Target, a Fido domain-containing protein from Agaricomycetes: MSSAAPRLARLFTPTYARMINAQIVHPAVSQLVKRNELQSALARPLHVAMYEPHKPASYLAASLSYGMIKGHPFLDGNKRTAFFLANEYLRAQGKPGLADSGEVHKDLTAVADRYIRVASGEIDVDGLEEGPRR

Starting design, a 72-residue minibinder: MKKYTKKELEKVYNFLLIAEYIFQALGLEDKEDRVFRLIVKIARQLGYNPTSKESLEKAYFAEREAEKLLKS

Here is the predicted structure of the unmutated complex.
Amino acid sequence: MSSAAPRLARLFTPTYARMINAQIVHPAVSQLVKRNELQSALARPLHVAMYEPHKPASYLAASLSYGMIKGHPFLDGNKRTAFFLANEYLRAQGKPGLADSGEVHKDLTAVADRYIRVASGEIDVDGLEEGPRR
Amino acid sequence: MKKYTKKELEKVYNFLLIAEYIFQALGLEDKEDRVFRLIVKIARQLGYNPTSKESLEKAYFAEREAEKLLKS
């Protein structure tokens, strides 16, 4: 399920993430305050794919978001940037994005709540990856 | 206010993406940030959507070009 991870690691660059954050926080100026944390977060999906190759695309996207939220690389907008990146990561693998689903994924409030709870330390990657599965 | 054609601005944009990656790779954080702010300004003048496939591809190709320069 993680066959695209090496290719996506090279496409999801720090510059791309910075552009997304800049759009999210506009008109405020995007500020990257922890460059190493951004690089670390963007590397997580490939690392998971290498050492846990059976993890699904949703887990890889959740791991990316987790790194962004816990690493806090930007001054502001880390949760929304993390969501946007995970959404695009899923789409790049041919999967529906987190907000693309109709009936199954319509509870975007629950997704936002999980992101807030990652930031507080209440849940981890497994809790963030949760969806309408068993 | 534009004094340059779209094609000229696209060339500058692509070169700045390469420069931004080089500054990043060399750890020149102040210069990277200055270039990044200019990249954002030009992207807005060009109407680029940073979430688009084109934006992703441009950043990818700029990084590849920068890696070639740094390896030489």

The target site is mostly helical. It offers nonpolar and aromatic side chains (Leu11, Tyr16, Met19, Ile20), polar ones (Thr13, Thr15, Gln23, His26) and positive charges (Arg10, Arg18, Arg35). All structures and binding changes here are computed, not measured.

Problem: Does predicted binding hold up when the binder takes Glu20→Tyr?

Solution: It holds up and improves. The starting design has no reliable placement on the target, whereas this candidate docks with Tyr20, in its first helix, hydrogen-bonding to and resting against target Thr15. It becomes the current lead.

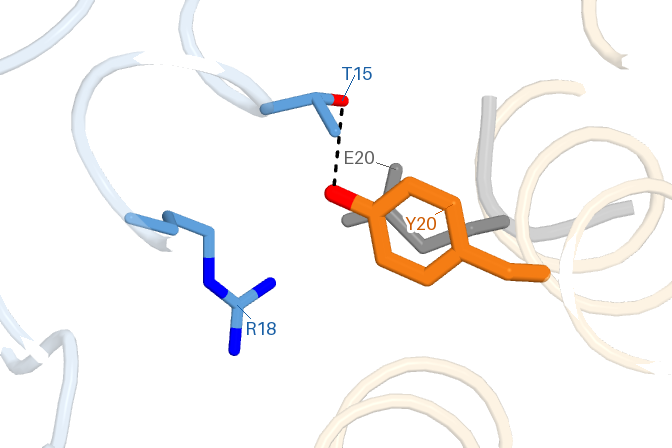
Glu20→Tyr beside target Thr15 and Arg18, with the old side chain gray, the new one orange and target residues blue. Here and below, any dashes link polar atoms that lie close in one sampled model; the text goes by what most predictions agree on, which may be fewer bonds.

Problem: Would a Tyr20→Asp candidate lose grip on the target?

Solution: Yes, its predicted grip loosens. Without the tyrosine against target Thr15, the docking becomes uncertain again. Both acidic residues fare worse here, suggesting that the ring helps seat this version of the binder. Tyr20 stays.

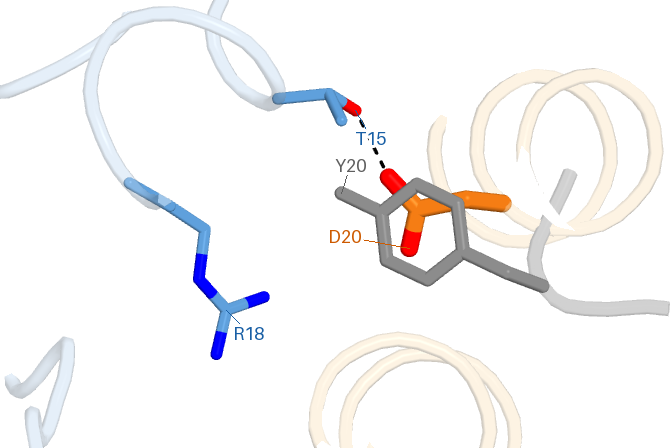
Tyr20→Asp beside target Thr15 and Arg18.

Problem: What's the binding verdict on Asn49→Ser?

Solution: Indifferent: no real change is predicted. Either small polar residue only grazes target Gln23 from a binder loop, so little seems to be at stake. The current lead keeps Asn49.

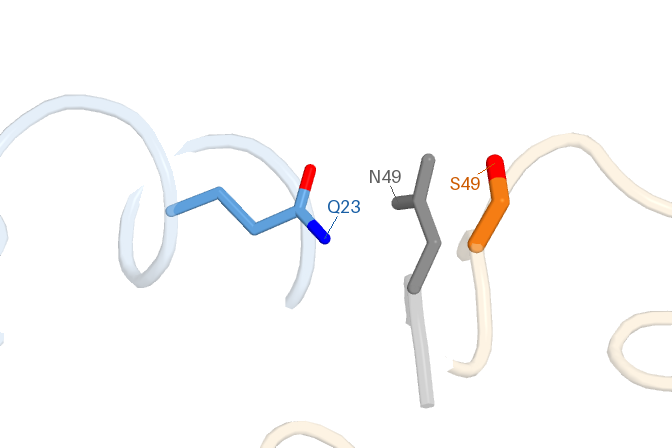
Asn49→Ser near target Gln23.

Problem: Is Glu32→Pro + Ile39→Arg likely to make the binder stickier?

Solution: No, it is predicted to be far less sticky and is dropped. In the binder's second helix, Glu32 forms salt bridges with target Arg18 and Arg35, while Ile39 brushes target Met19. Proline removes the charge and may bend the helix, and arginine adds positive charge near an arginine-rich surface. Either could explain why no dependable complex emerges.

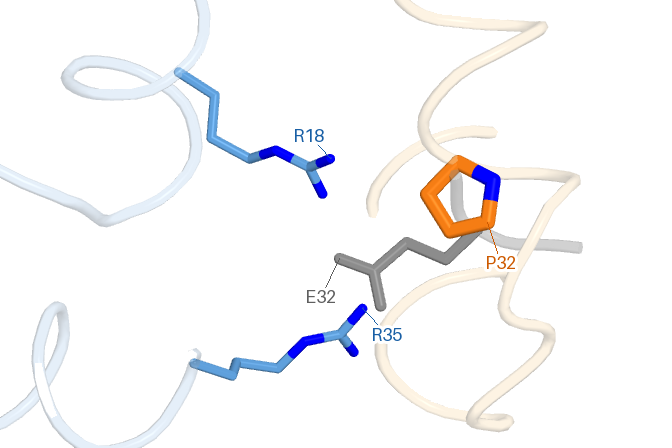
Glu32→Pro with target Arg18 and Arg35.

Problem: Would Arg44→Leu + Pro50→Tyr bind better or worse than the current lead?

Solution: Worse, by prediction, so neither mutation is kept. Binder Arg44, in the second helix, hydrogen-bonds to target His26 and the backbone of target Ala22, which leucine's side chain cannot do. Binder Pro50 lightly touches target Met19 and Gln23 and may stiffen its loop. The candidate has no settled position, and the two effects cannot be separated.

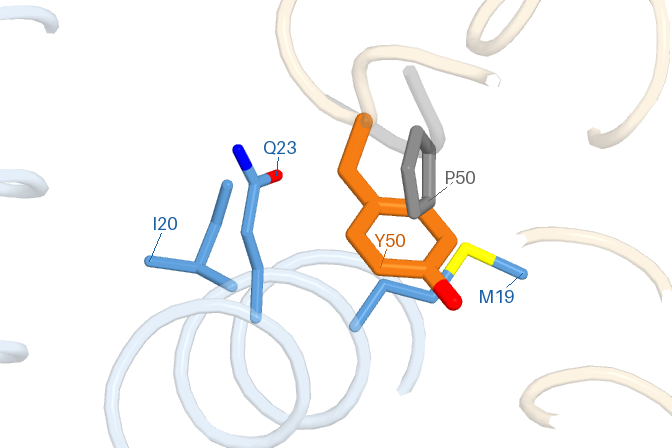
Pro50→Tyr with target Met19, Ile20 and Gln23.

Problem: Is binding preserved with Leu17→Pro?

Solution: No, predicted binding falls sharply. Binder Leu17 only skims target Met19, so lost contact hardly explains why the docking turns unreliable. Proline, lacking a backbone amide hydrogen, probably disrupts the first helix. Leu17 stays.

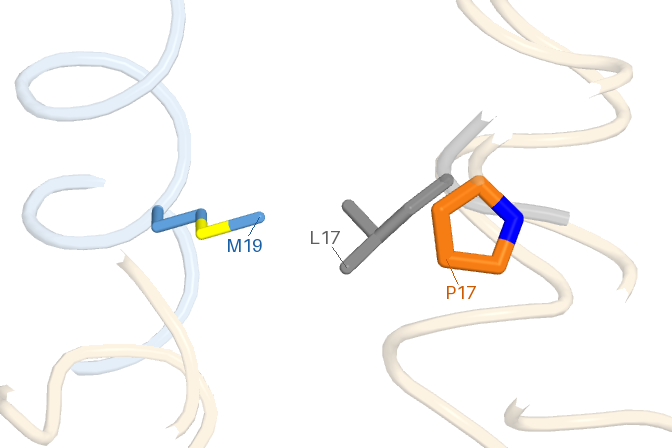
Leu17→Pro near target Met19.

Problem: If Arg37→Ala + Leu56→Tyr were made, would the binder lose grip?

Solution: No, its modelled grip stays about the same. Alanine gives up the second helix's contact with target Val29. In the third helix, Tyr56 keeps leucine's packing against target Tyr16, adds a hydrogen bond to it and reaches target Leu11. Loss and gain may cancel, or both may be minor. The current lead is unchanged.

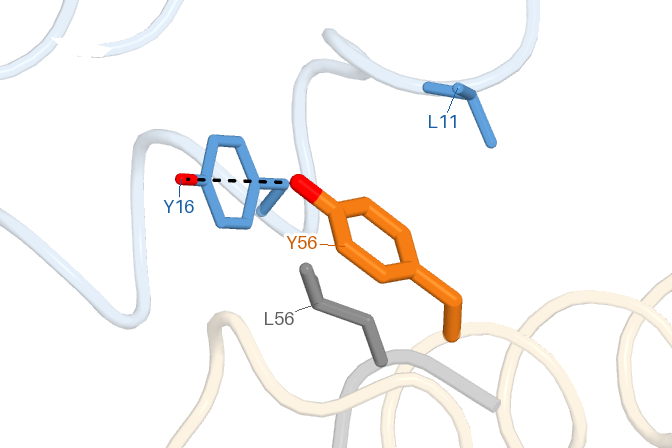
Leu56→Tyr with target Leu11 and Tyr16.

Problem: What's the binding verdict on Tyr21→Asn?

Solution: Unfavorable: weaker predicted binding. Tyr21, in the binder's first helix, lies against target Thr15 and hydrogen-bonds to it. Asparagine can also form hydrogen bonds, but probably lacks the reach and surface to substitute, and the candidate cannot be placed with confidence. Tyr21 stays.

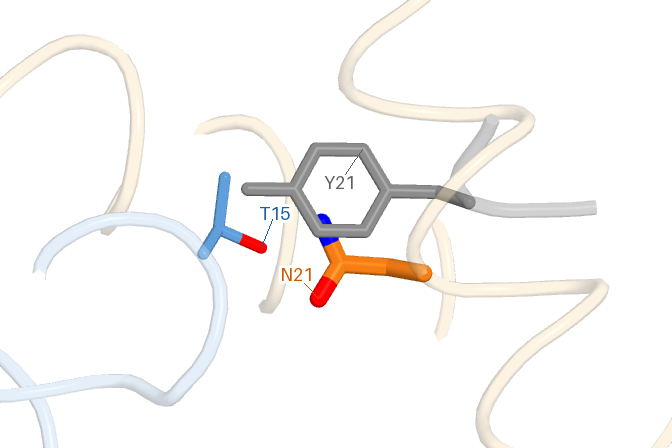
Tyr21→Asn beside target Thr15.

Problem: Is Phe36→Leu + Leu56→Phe likely to make the binder stickier?

Solution: No, it is expected to be much less sticky and is discarded. Phe36, in the binder's second helix, covers target Arg18, Met19 and Ala22, while binder Leu56 meets target Tyr16. With both replaced, no clear binding mode remains. Since position 56 has already accommodated a ring, losing Phe36 is the likelier cause, though it is not tested alone.

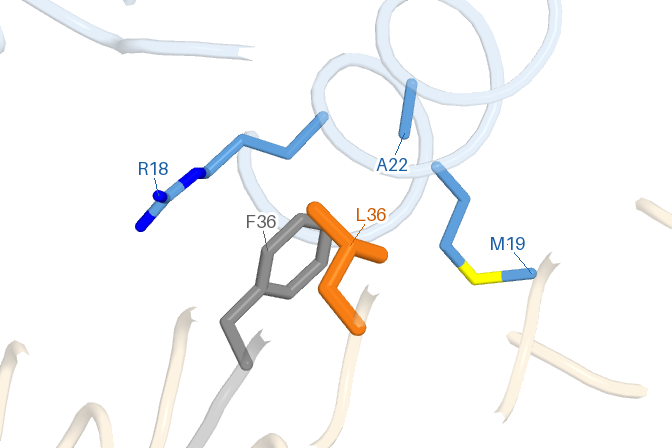
Phe36→Leu with target Arg18, Met19 and Ala22.

Problem: Would Ala59→Leu bind better or worse than the current lead?

Solution: Better, by prediction. Ala59, in the binder's third helix, makes no lasting target contact, whereas leucine reaches target Thr15 and Tyr16. The added packing appears to outweigh the hydrogen bonds lost elsewhere, from binder Tyr21 to target Thr15 and from binder Arg44 to the backbone of target Ala22. Leu59 is carried forward.

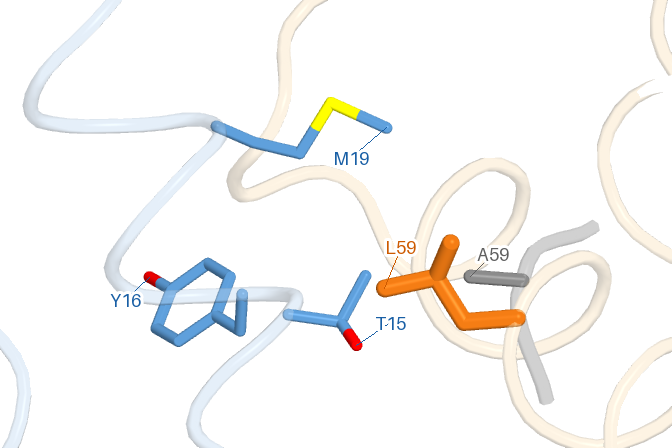
Ala59→Leu with target Thr15, Tyr16 and Met19.

Problem: Is binding preserved with Glu32→Ile + Leu59→Val?

Solution: No, computed binding is greatly reduced. Isoleucine cannot form the salt bridges to target Arg18 and Arg35, and the shorter valine may fall short of target Thr15 and Tyr16. Either loss could underlie the uncertain docking. The current lead stands.

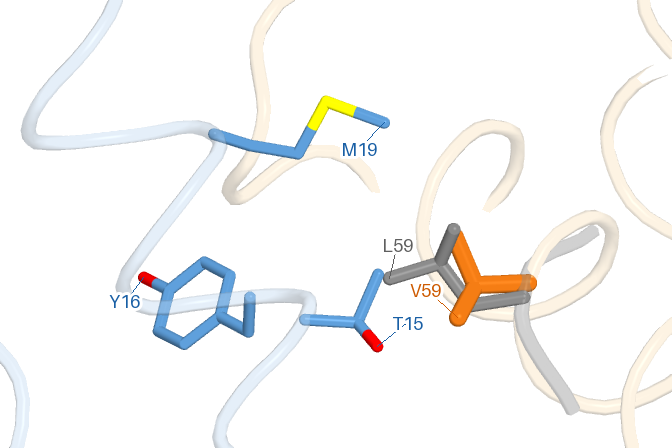
Leu59→Val, laid onto the earlier design's pose, with target Thr15, Tyr16 and Met19.

Problem: Would a Tyr20→Gln + Glu29→Leu candidate lose grip?

Solution: Yes, its predicted grip loosens greatly, and it is set aside. Gln20 retains the hydrogen bond and packing with target Thr15. Leu29, in the binder's second helix, still touches target Arg35 but forfeits the salt bridge, a plausible but unproven cause. Elsewhere, binder Leu59 gains target Met19, while contacts from binder Arg37, Pro50 and Thr51 to target Val29, Ile20 and Tyr16, respectively, disappear.

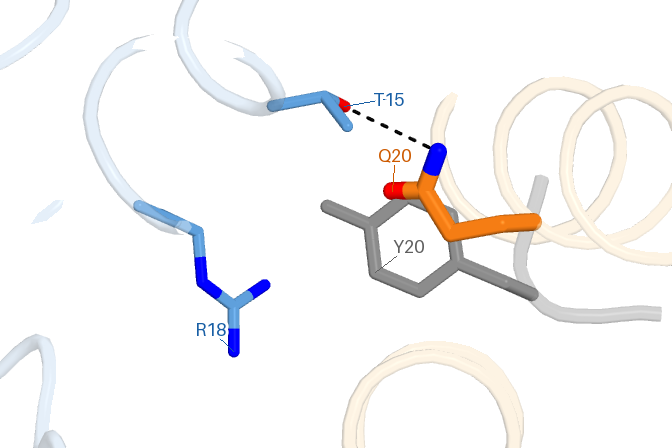
Tyr20→Gln beside target Thr15 and Arg18.

Problem: What's the binding verdict on Arg44→His + Leu56→Ile?

Solution: Favorable: stronger predicted binding. Ile56 nestles against target Leu11 as well as Tyr16. His44 stays against target His26 without arginine's hydrogen bond, and binder Thr51 loses touch with target Tyr16. A better nonpolar fit or less positive charge could each help, but neither mutation is isolated. Both join the current lead.

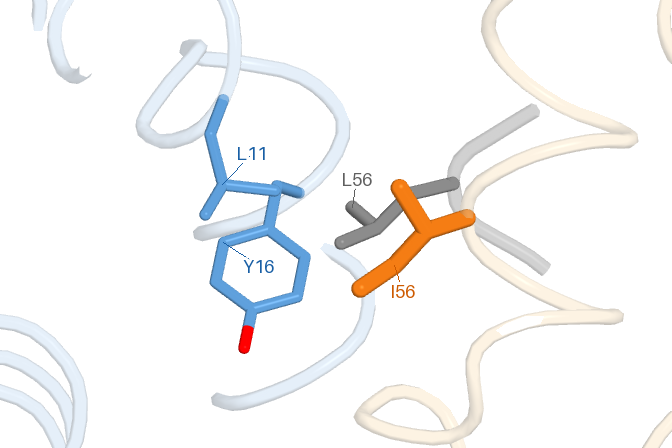
Leu56→Ile with target Leu11 and Tyr16.

Problem: Is Tyr20→Trp + Tyr48→Arg likely to make the binder stickier?

Solution: No, it is predicted to be far less sticky and is not kept. Tryptophan is bulkier than tyrosine and lacks its hydroxyl, so it may fit poorly against target Thr15. Binder loop residue Tyr48 has no consistent target contact to lose, though arginine could disturb the loop or repel the target's arginines. With no trustworthy docking, the cause remains open.

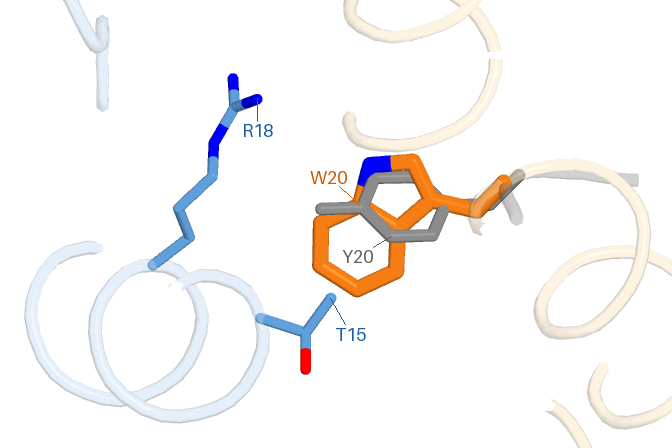
Tyr20→Trp beside target Thr15 and Arg18.

Problem: Would Glu32→Gln + His44→Arg bind better or worse than the current lead?

Solution: Worse, by prediction. Glutamine is similar in size to glutamate but neutral, so salt bridges to target Arg18 and Arg35 give way to a hydrogen bond with Arg35. Binder Arg44 and Tyr21 regain hydrogen bonds to target His26 and Thr15, respectively, apparently too little to compensate. Both mutations make the binder more positive, which may suit this site poorly. Neither is kept.

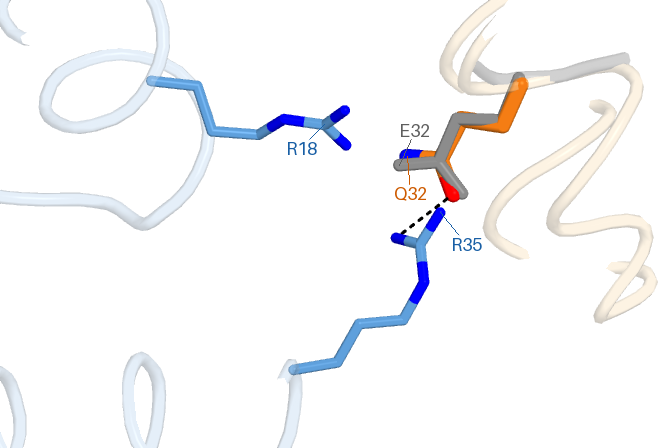
Glu32→Gln with target Arg18 and Arg35.

Problem: Is binding preserved with Tyr20→Asp + Ala43→Met?

Solution: Preserved and improved in the prediction, making this the current lead. Asp20 keeps the hydrogen bond and packing with target Thr15, while Met43, in the second helix, reaches target Met19 where alanine makes no stable contact. Binder Tyr21 now packs against and hydrogen-bonds to target Thr13, and binder Gln24 meets target Pro14. Binder Phe36, Arg37 and Thr51 let go of target Ala22, Val29 and Phe84, respectively. Asp20 is unfavorable in the earlier candidate, so Met43 or the intervening mutations may make the ring dispensable.

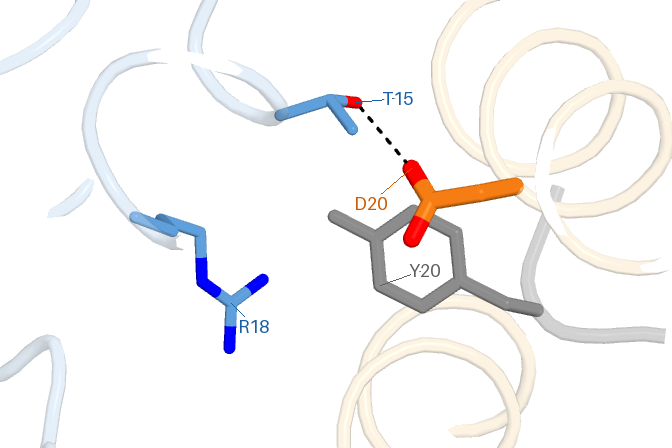
Tyr20→Asp with target Thr15 and Arg18.

Problem: If Phe36→Leu + His44→Leu were made, would the binder lose grip?

Solution: Yes, its modelled grip loosens. Leu36 holds on to target Arg18 but loses Met19. Leu44 still touches target His26 but lacks the hydrogen bonds that His44 now makes to target Gln23 and His26. Both losses may contribute, and the candidate is dropped.

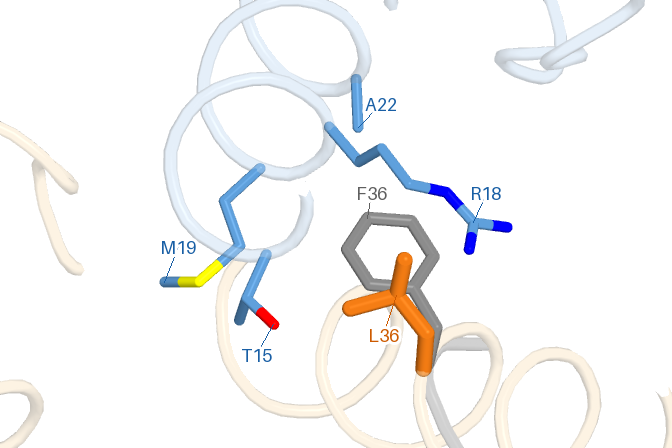
Phe36→Leu with target Thr15, Arg18, Met19 and Ala22.

The best design overall carries Glu20→Asp + Ala43→Met + Arg44→His + Leu56→Ile + Ala59→Leu. Its interface is confidently modelled, and its predicted binding is far better than the starting design's.

Final sequence: MKKYTKKELEKVYNFLLIADYIFQALGLEDKEDRVFRLIVKIMHQLGYNPTSKESIEKLYFAEREAEKLLKS

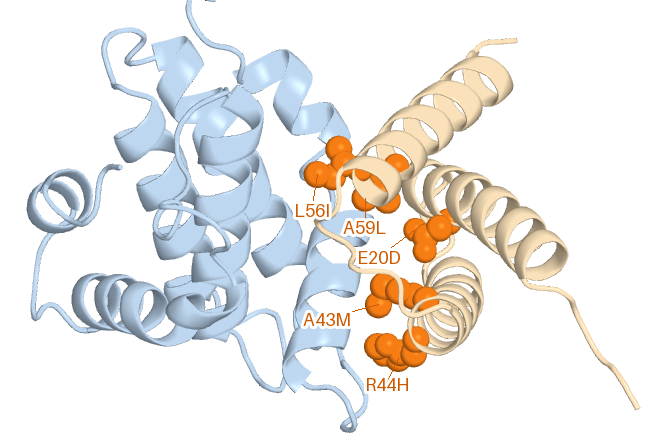
The final complex, with the target pale blue, the binder pale orange and side chains that differ from the start as orange spheres.

The predictions favor acidic side chains facing the target's arginines. Binder Glu32 and Asp33 pair with target Arg18 and Arg35, binder Glu29 with target Arg35, and binder Glu63 and Glu67 with target Arg10.

They also favor nonpolar side chains large enough to cover target Leu11, Tyr16 and Met19, supplied by binder Phe36, Met43, Ile56 and Leu59, with Pro50 packing alongside. Around this patch, hydrogen-bonding groups fit well: binder Asp20, Tyr21 and Gln24 at target Thr13 and Thr15, and binder His44 at target Gln23 and His26. Position 20 depends on context, with tyrosine favored early and aspartate accommodated once the packing elsewhere has changed.

The predictions disfavor proline within the binder's helices and asparagine in place of Tyr21. On the less certain evidence of paired mutations, they also argue against neutralizing binder Glu29 or Glu32, shrinking Phe36 or Leu59, placing leucine at position 44, or adding arginines near this already positive site.